Researcher: The binder covers a mostly helical surface of a DNA-binding MarR family transcriptional regulator from Actinoplanes, where nonpolar side chains lie alongside several arginines and some stretches of loop.

The target sequence is: MTTAVVPTPAGNLLSSSEEQFFNLFLSAAAAVHRRVSTDLVHDHSITLSDYRALRNLDVATDRRMRLQALADASFLSRSRISRMVRTFERRGFVQRERAEDDGRGWYVRLTPAGQSWLTYFEHSYAQSVRRHALSALDPAAVRAVTAAAQLLA

The starting minibinder, 84 residues long, is: METREERLEALKNQKELFRDFAAGIRAIVARARRDAKRIVDAKRANGTLTPAEQARYESMLRGVDGIHDLLDRHLQEIQEEIDQ

The predicted pose of the binder on its target:
Amino acid sequence: MTTAVVPTPAGNLLSSSEEQFFNLFLSAAAAVHRRVSTDLVHDHSITLSDYRALRNLDVATDRRMRLQALADASFLSRSRISRMVRTFERRGFVQRERAEDDGRGWYVRLTPAGQSWLTYFEHSYAQSVRRHALSALDPAAVRAVTAAAQLLA
Amino acid sequence: METREERLEALKNQKELFRDFAAGIRAIVARARRDAKRIVDAKRANGTLTPAEQARYESMLRGVDGIHDLLDRHLQEIQEEIDQ
Repeated sequence: MTTAVVPTPAGNLLSSSEEQFFNLFLSAAAAVHRRVSTDLVHDHSITLSDYRALRNLDVATDRRMRLQALADASFLSRSRISRMVRTFERRGFVQRERAEDDGRGWYVRLTPAGQSWLTYFEHSYAQSVRRHALSALDPAAVRAVTAAAQLLA
Repeated sequence: METREERLEALKNQKELFRDFAAGIRAIVARARRDAKRIVDAKRANGTLTPAEQARYESMLRGVDGIHDLLDRHLQEIQEEIDQ
């Protein structure tokens, strides 16, 4: 009897193998997220979310974004991004600029020092991702997971 | 050259941000739990729920509890670093 395709979850419970995949997928995502963030905290006293926010600034036009745009791109609340930016400013990674064009709110700009530090963060991030997410996977497995993730997104 | 204060601030931020990430996972498994309960309740009402299906449902509930426990352990480990 084939177990290859159960076409819908409606009306039937997950099989044992489907349940195992679902649980392991979520558990692995949590573990990788925590471990990569832990490595960045240990190496640089920044979180994974900090790294992603600085990366968003680095790829933005003129390496600056409105504060709300940075929050949106980082999937963070306004209060969280505001607190993060204060920390970045204190550490010299960014500068806040008043928006000249409408007088409302702030631009955040990545400083030259922040750009230099981001190179170190990127190295640590890549090393950590390889250690915790990729080291047990061959290239074919990575491609399969990537393809699956694109379908689920 | 990161100070002790900067590291402690980063750990506290890590805890908050991981808690938010974990809340997303908790919501996903809560949805899965509700969907499975709806299926089982319908089959029980129809008299079509098999012992095998009951056992799979109970296994799924243990899996959901296990995910919550795992997320709690990650948060606890971050808190332990804060407390050092």

What do the comparisons rest on?

Modeller: All structures and effects on binding here are computed predictions, with none measured in a laboratory. Each design makes one replacement in the binder and is compared with the baseline, the best design so far.

Researcher: What does Val40→Phe do in the binder's first helix?

Modeller: Predicted binding is essentially unchanged, so valine stays. It rests against target Leu13, whereas phenylalanine finds no lasting partner. Binder Val29 gains a contact with target Phe22, which may offset the loss.

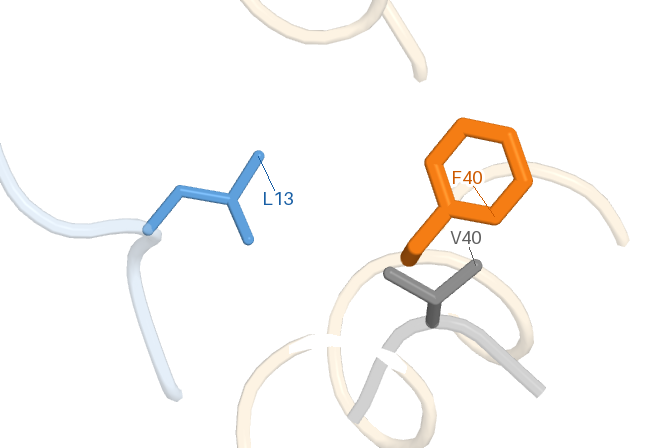
Val40→Phe beside target Leu13, with the old side chain in gray, the new one in orange and target residues in blue. Here and below, any dashes link polar atoms that lie close in one sampled model; the text counts only contacts that most of the models share.

Researcher: And His74→Glu, in the second helix?

Modeller: The modelled interaction gets much weaker, and histidine is kept. It lies against target Ala31 and Arg34 and hydrogen-bonds to that arginine. Glutamate might seem a natural partner for arginine, but this design has no reliable placement on the target. Charge probably cannot substitute for the ring's fit.

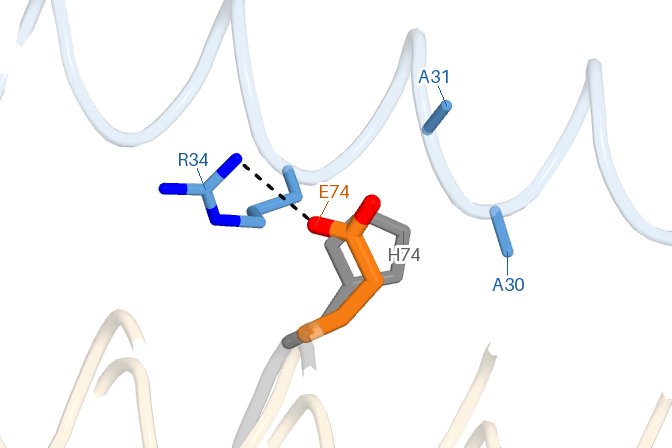
His74→Glu with target Ala30, Ala31 and Arg34.

Researcher: How does Ser59→Met fare on the same helix?

Modeller: It leaves predicted binding about level, and the baseline stands. Serine only grazes target Glu19, and the longer methionine establishes no consistent contact.

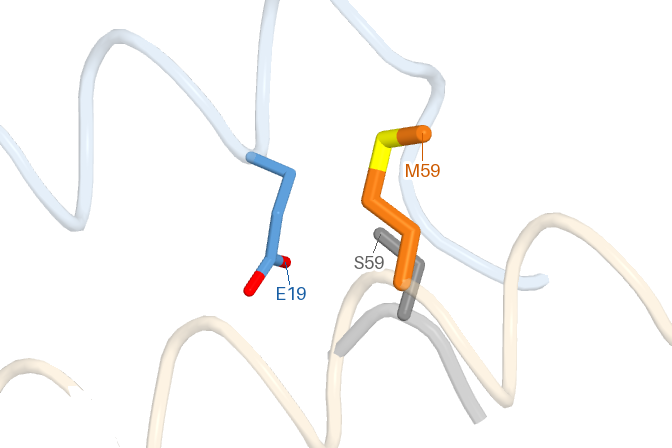
Ser59→Met near target Glu19.

Researcher: What about Glu2→Pro, in the binder's N-terminal loop?

Modeller: Predicted binding is improved, and this becomes the baseline. Glutamate touches target His44 and Ser45 and forms a salt bridge with Arg91, while proline keeps only the Ser45 contact. Those losses don't explain the gain, though proline's restricted backbone may steady the loop.

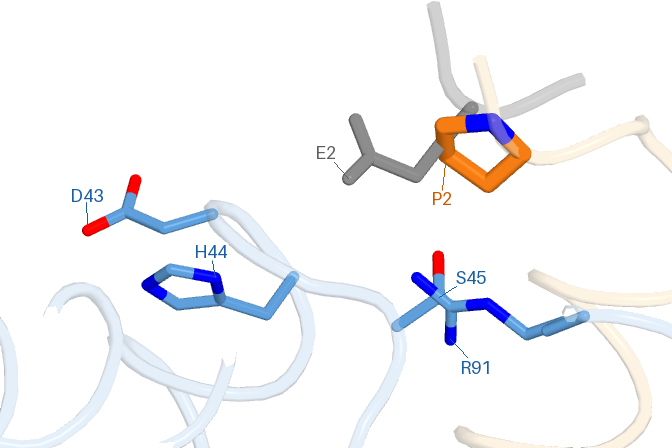
Glu2→Pro with target Asp43, His44, Ser45 and Arg91.

Researcher: What happens with Ile78→Gln, late in the second helix?

Modeller: Predicted binding is sharply reduced, so isoleucine remains. It only brushes target Arg34, yet the glutamine design cannot be placed with confidence. So small a contact hardly explains this; perhaps the nonpolar side chain supports the binder's own fold.

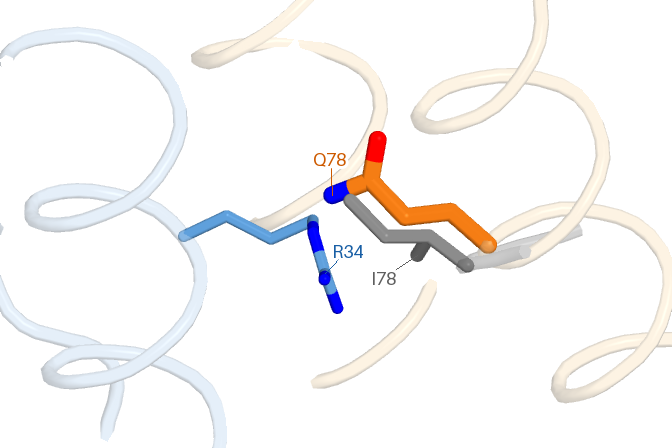
Ile78→Gln beside target Arg34.

Researcher: And Ala10→Asn, in the first helix?

Modeller: This makes the modelled interaction far weaker and is dropped. Alanine sits against target Val41 and Ser45, and with asparagine the binder's position becomes uncertain. A larger, polar group probably fits poorly where the methyl sits.

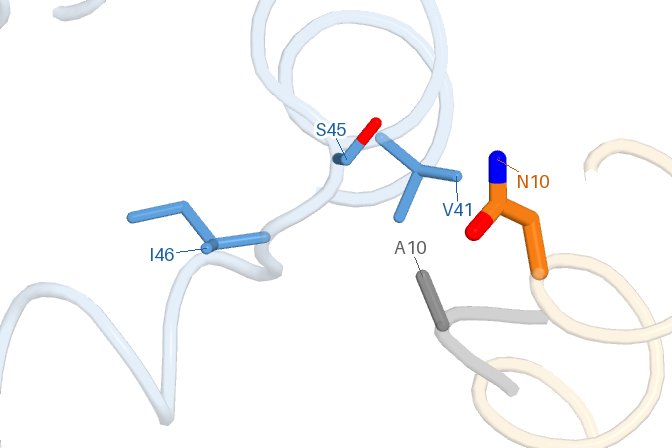
Ala10→Asn with target Val41, Ser45 and Ile46.

Researcher: What comes of Val64→Tyr, in the second helix?

Modeller: The modelled interaction gets stronger, and Tyr64 joins Pro2 in the baseline. Valine has no regular target partner, but tyrosine reaches target Phe22, plausibly adding favorable packing between aromatic rings. Distant contacts shift too: target Arg83, for instance, trades its salt bridge with binder Glu16 for one with Glu9.

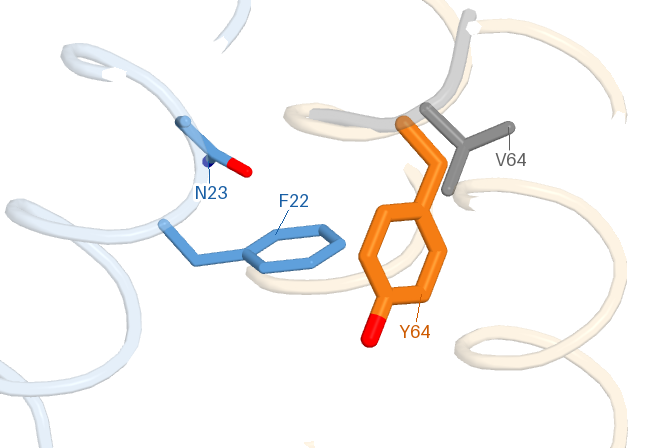
Val64→Tyr beside target Phe22 and Asn23.

Researcher: How about Phe21→Leu, midway along the first helix?

Modeller: There is little change in predicted binding, and phenylalanine stays. Its ring covers target Ala29, Ala30 and His33, and leucine retains the latter two. A smaller hydrophobic side chain seems sufficient here.

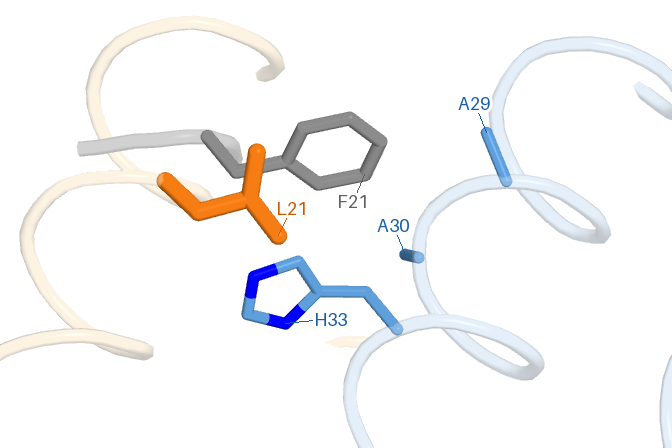
Phe21→Leu with target Ala29, Ala30 and His33.

Researcher: And Arg7→Gln, early in that helix?

Modeller: Predicted binding is improved, so Gln7 is carried forward too. Both side chains merely skim target Ser45. Elsewhere, binder Glu9 and Glu16 regain salt bridges with target Arg90 and Arg83, respectively, while binder Met1 and Glu6 lose contacts. Removing a positive charge may suit this arginine-rich region.

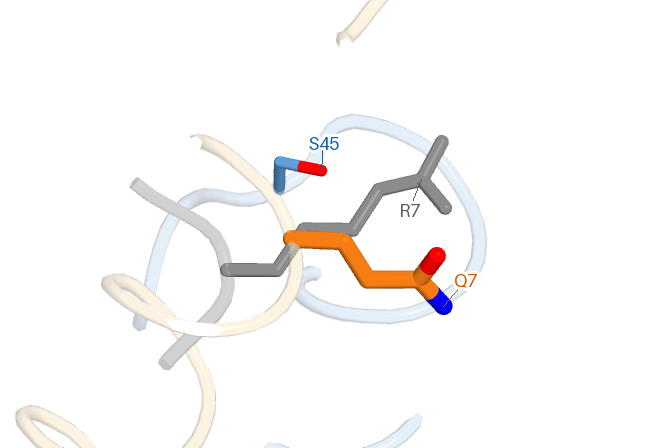
Arg7→Gln near target Ser45.

Researcher: What does Ile39→Gln do, toward that helix's other end?

Modeller: It weakens the modelled interaction and is set aside. Isoleucine spans Gly11, Asn12 and Leu13 in a target loop, while glutamine meets only Leu13. A new hydrogen bond from binder Ser59 to target Glu19 apparently fails to repay the lost nonpolar packing.

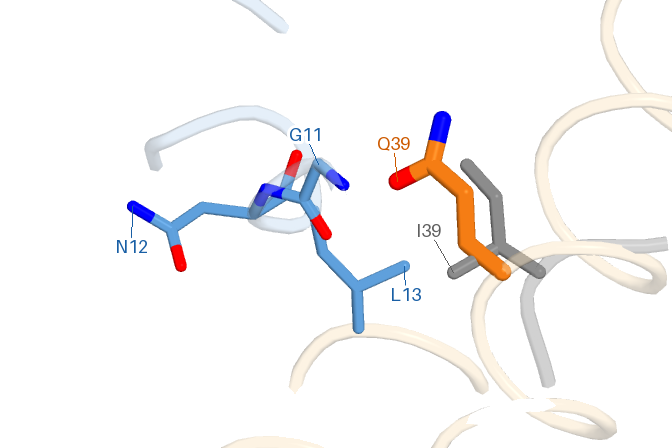
Ile39→Gln with target Gly11, Asn12 and Leu13.

Researcher: How does His74→Tyr compare with the baseline?

Modeller: Predicted binding is greatly reduced, and histidine stays. No dependable arrangement of the complex emerges, so tyrosine's contacts are unknown. Aromatic character alone seems insufficient; histidine's size and hydrogen-bonding geometry may both matter beside target Ala31 and Arg34.

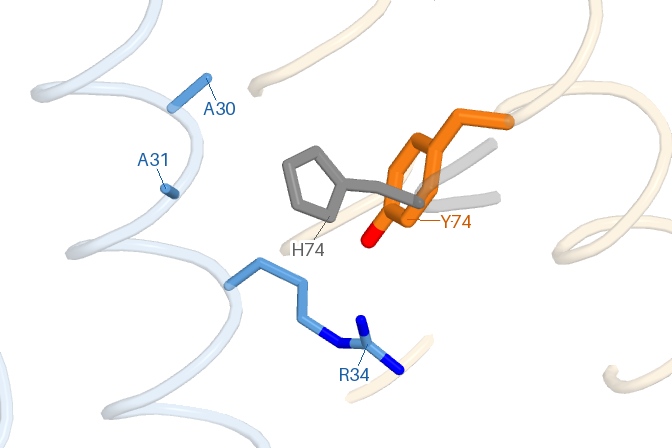
His74→Tyr laid onto the earlier design's pose, with target Ala30, Ala31 and Arg34.

Researcher: And Glu6→Gln, in the first helix?

Modeller: The modelled interaction is about as strong as before, so the baseline holds. Either side chain leans on target Arg91, suggesting that this contact needs no negative charge.

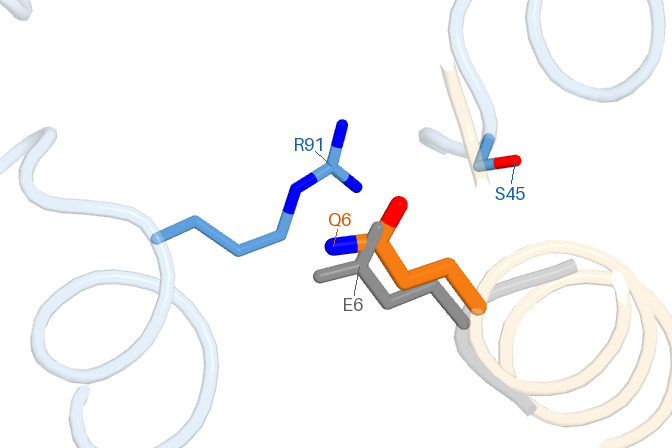
Glu6→Gln with target Ser45 and Arg91.

Researcher: What about Ala32→Leu, farther along that helix?

Modeller: Predicted binding is reduced, and alanine is retained. Both residues touch target Phe22, but with leucine present, binder Tyr64 loses its contact with that ring. The added bulk may crowd the site.

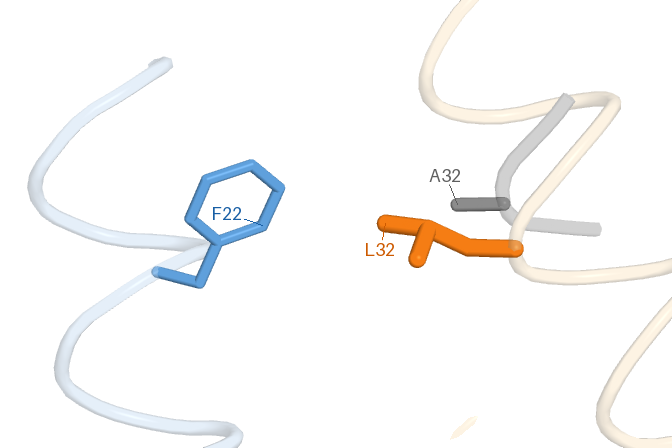
Ala32→Leu beside target Phe22.

Researcher: What follows from Tyr57→Trp, in the second helix?

Modeller: Predicted binding stays roughly the same, and tyrosine remains. Its faint contact with target Leu13 disappears with tryptophan. Binder Arg56 also loses a hydrogen bond to the backbone of target Leu14, and binder Tyr64 parts from target Phe22. That cautions against treating the Tyr64 contact alone as decisive.

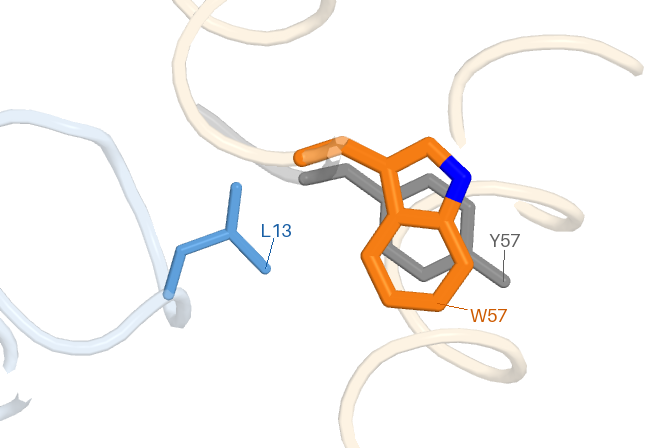
Tyr57→Trp near target Leu13.

Researcher: And Ile39→Ser?

Modeller: The modelled interaction gets weaker, so isoleucine is kept. Serine touches target Asn12 but gives up Gly11 and Leu13. Like glutamine, it is polar and covers less of the loop, which probably accounts for the decline.

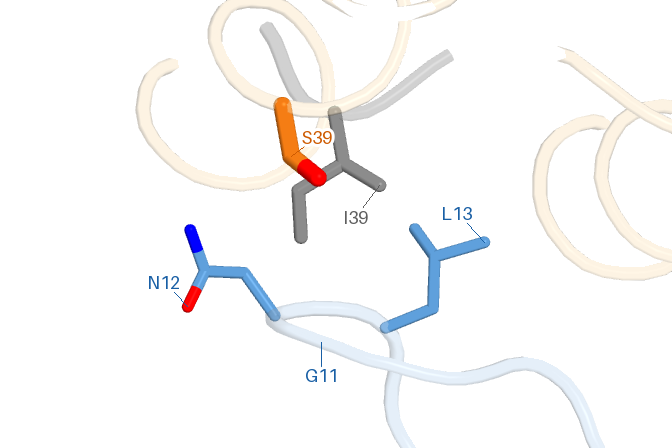
Ile39→Ser with target Gly11, Asn12 and Leu13.

Researcher: How does Ala36→Leu fare, about a helical turn away?

Modeller: Predicted binding is reduced, and the baseline stays. Either residue makes only glancing contact with target Leu13, but with leucine, binder Ile39 and Val40 lose their hold on it, and binder Ile28 separates from target Leu26. The larger side chain may wedge the surfaces apart.

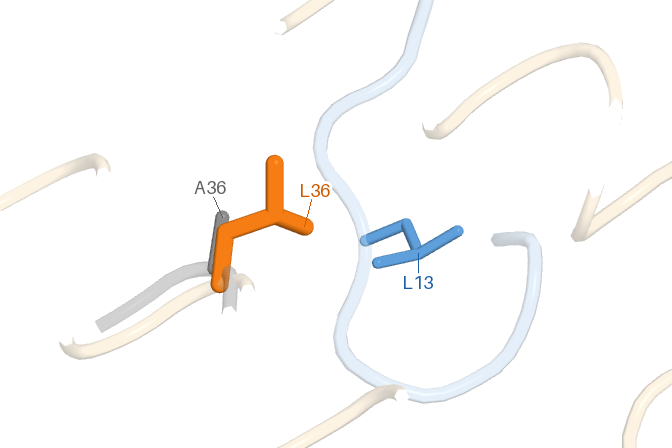
Ala36→Leu near target Leu13.

Researcher: Which design is best overall?

Modeller: The one carrying Glu2→Pro + Arg7→Gln + Val64→Tyr. Its predicted binding is greatly improved over the start, and its interface is modelled with confidence.

Its sequence is: MPTREEQLEALKNQKELFRDFAAGIRAIVARARRDAKRIVDAKRANGTLTPAEQARYESMLRGYDGIHDLLDRHLQEIQEEIDQ

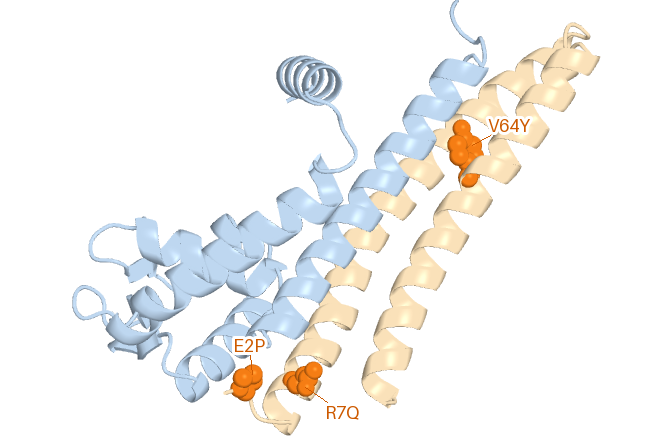
The whole final complex, with the target pale blue, the binder pale orange and side chains that differ from the start as orange spheres.

Researcher: So what does this target want from a binder?

Modeller: The predictions favor histidine at binder position 74, against target Ala31 and Arg34, and a small side chain at 10, against target Val41 and Ser45. They favor nonpolar isoleucine at 39 to cover the target loop around Leu13, and at 78, possibly for the binder's own stability. Around target Phe22, tyrosine suits binder position 64, with alanine leaving room at 32. Near the binder's N-terminus, proline is preferred at 2 and neutral glutamine at 7.

The modelled interface also pairs binder Glu9, Glu16, Asp20 and Glu77 with target arginines, though no replacement tests those positions. Binder positions 6, 21, 40, 57 and 59 tolerate the replacements tried, without gain. The predictions argue against extra bulk at 10, 32 and 36, polar side chains at 39 and 78, and glutamate or tyrosine in place of His74.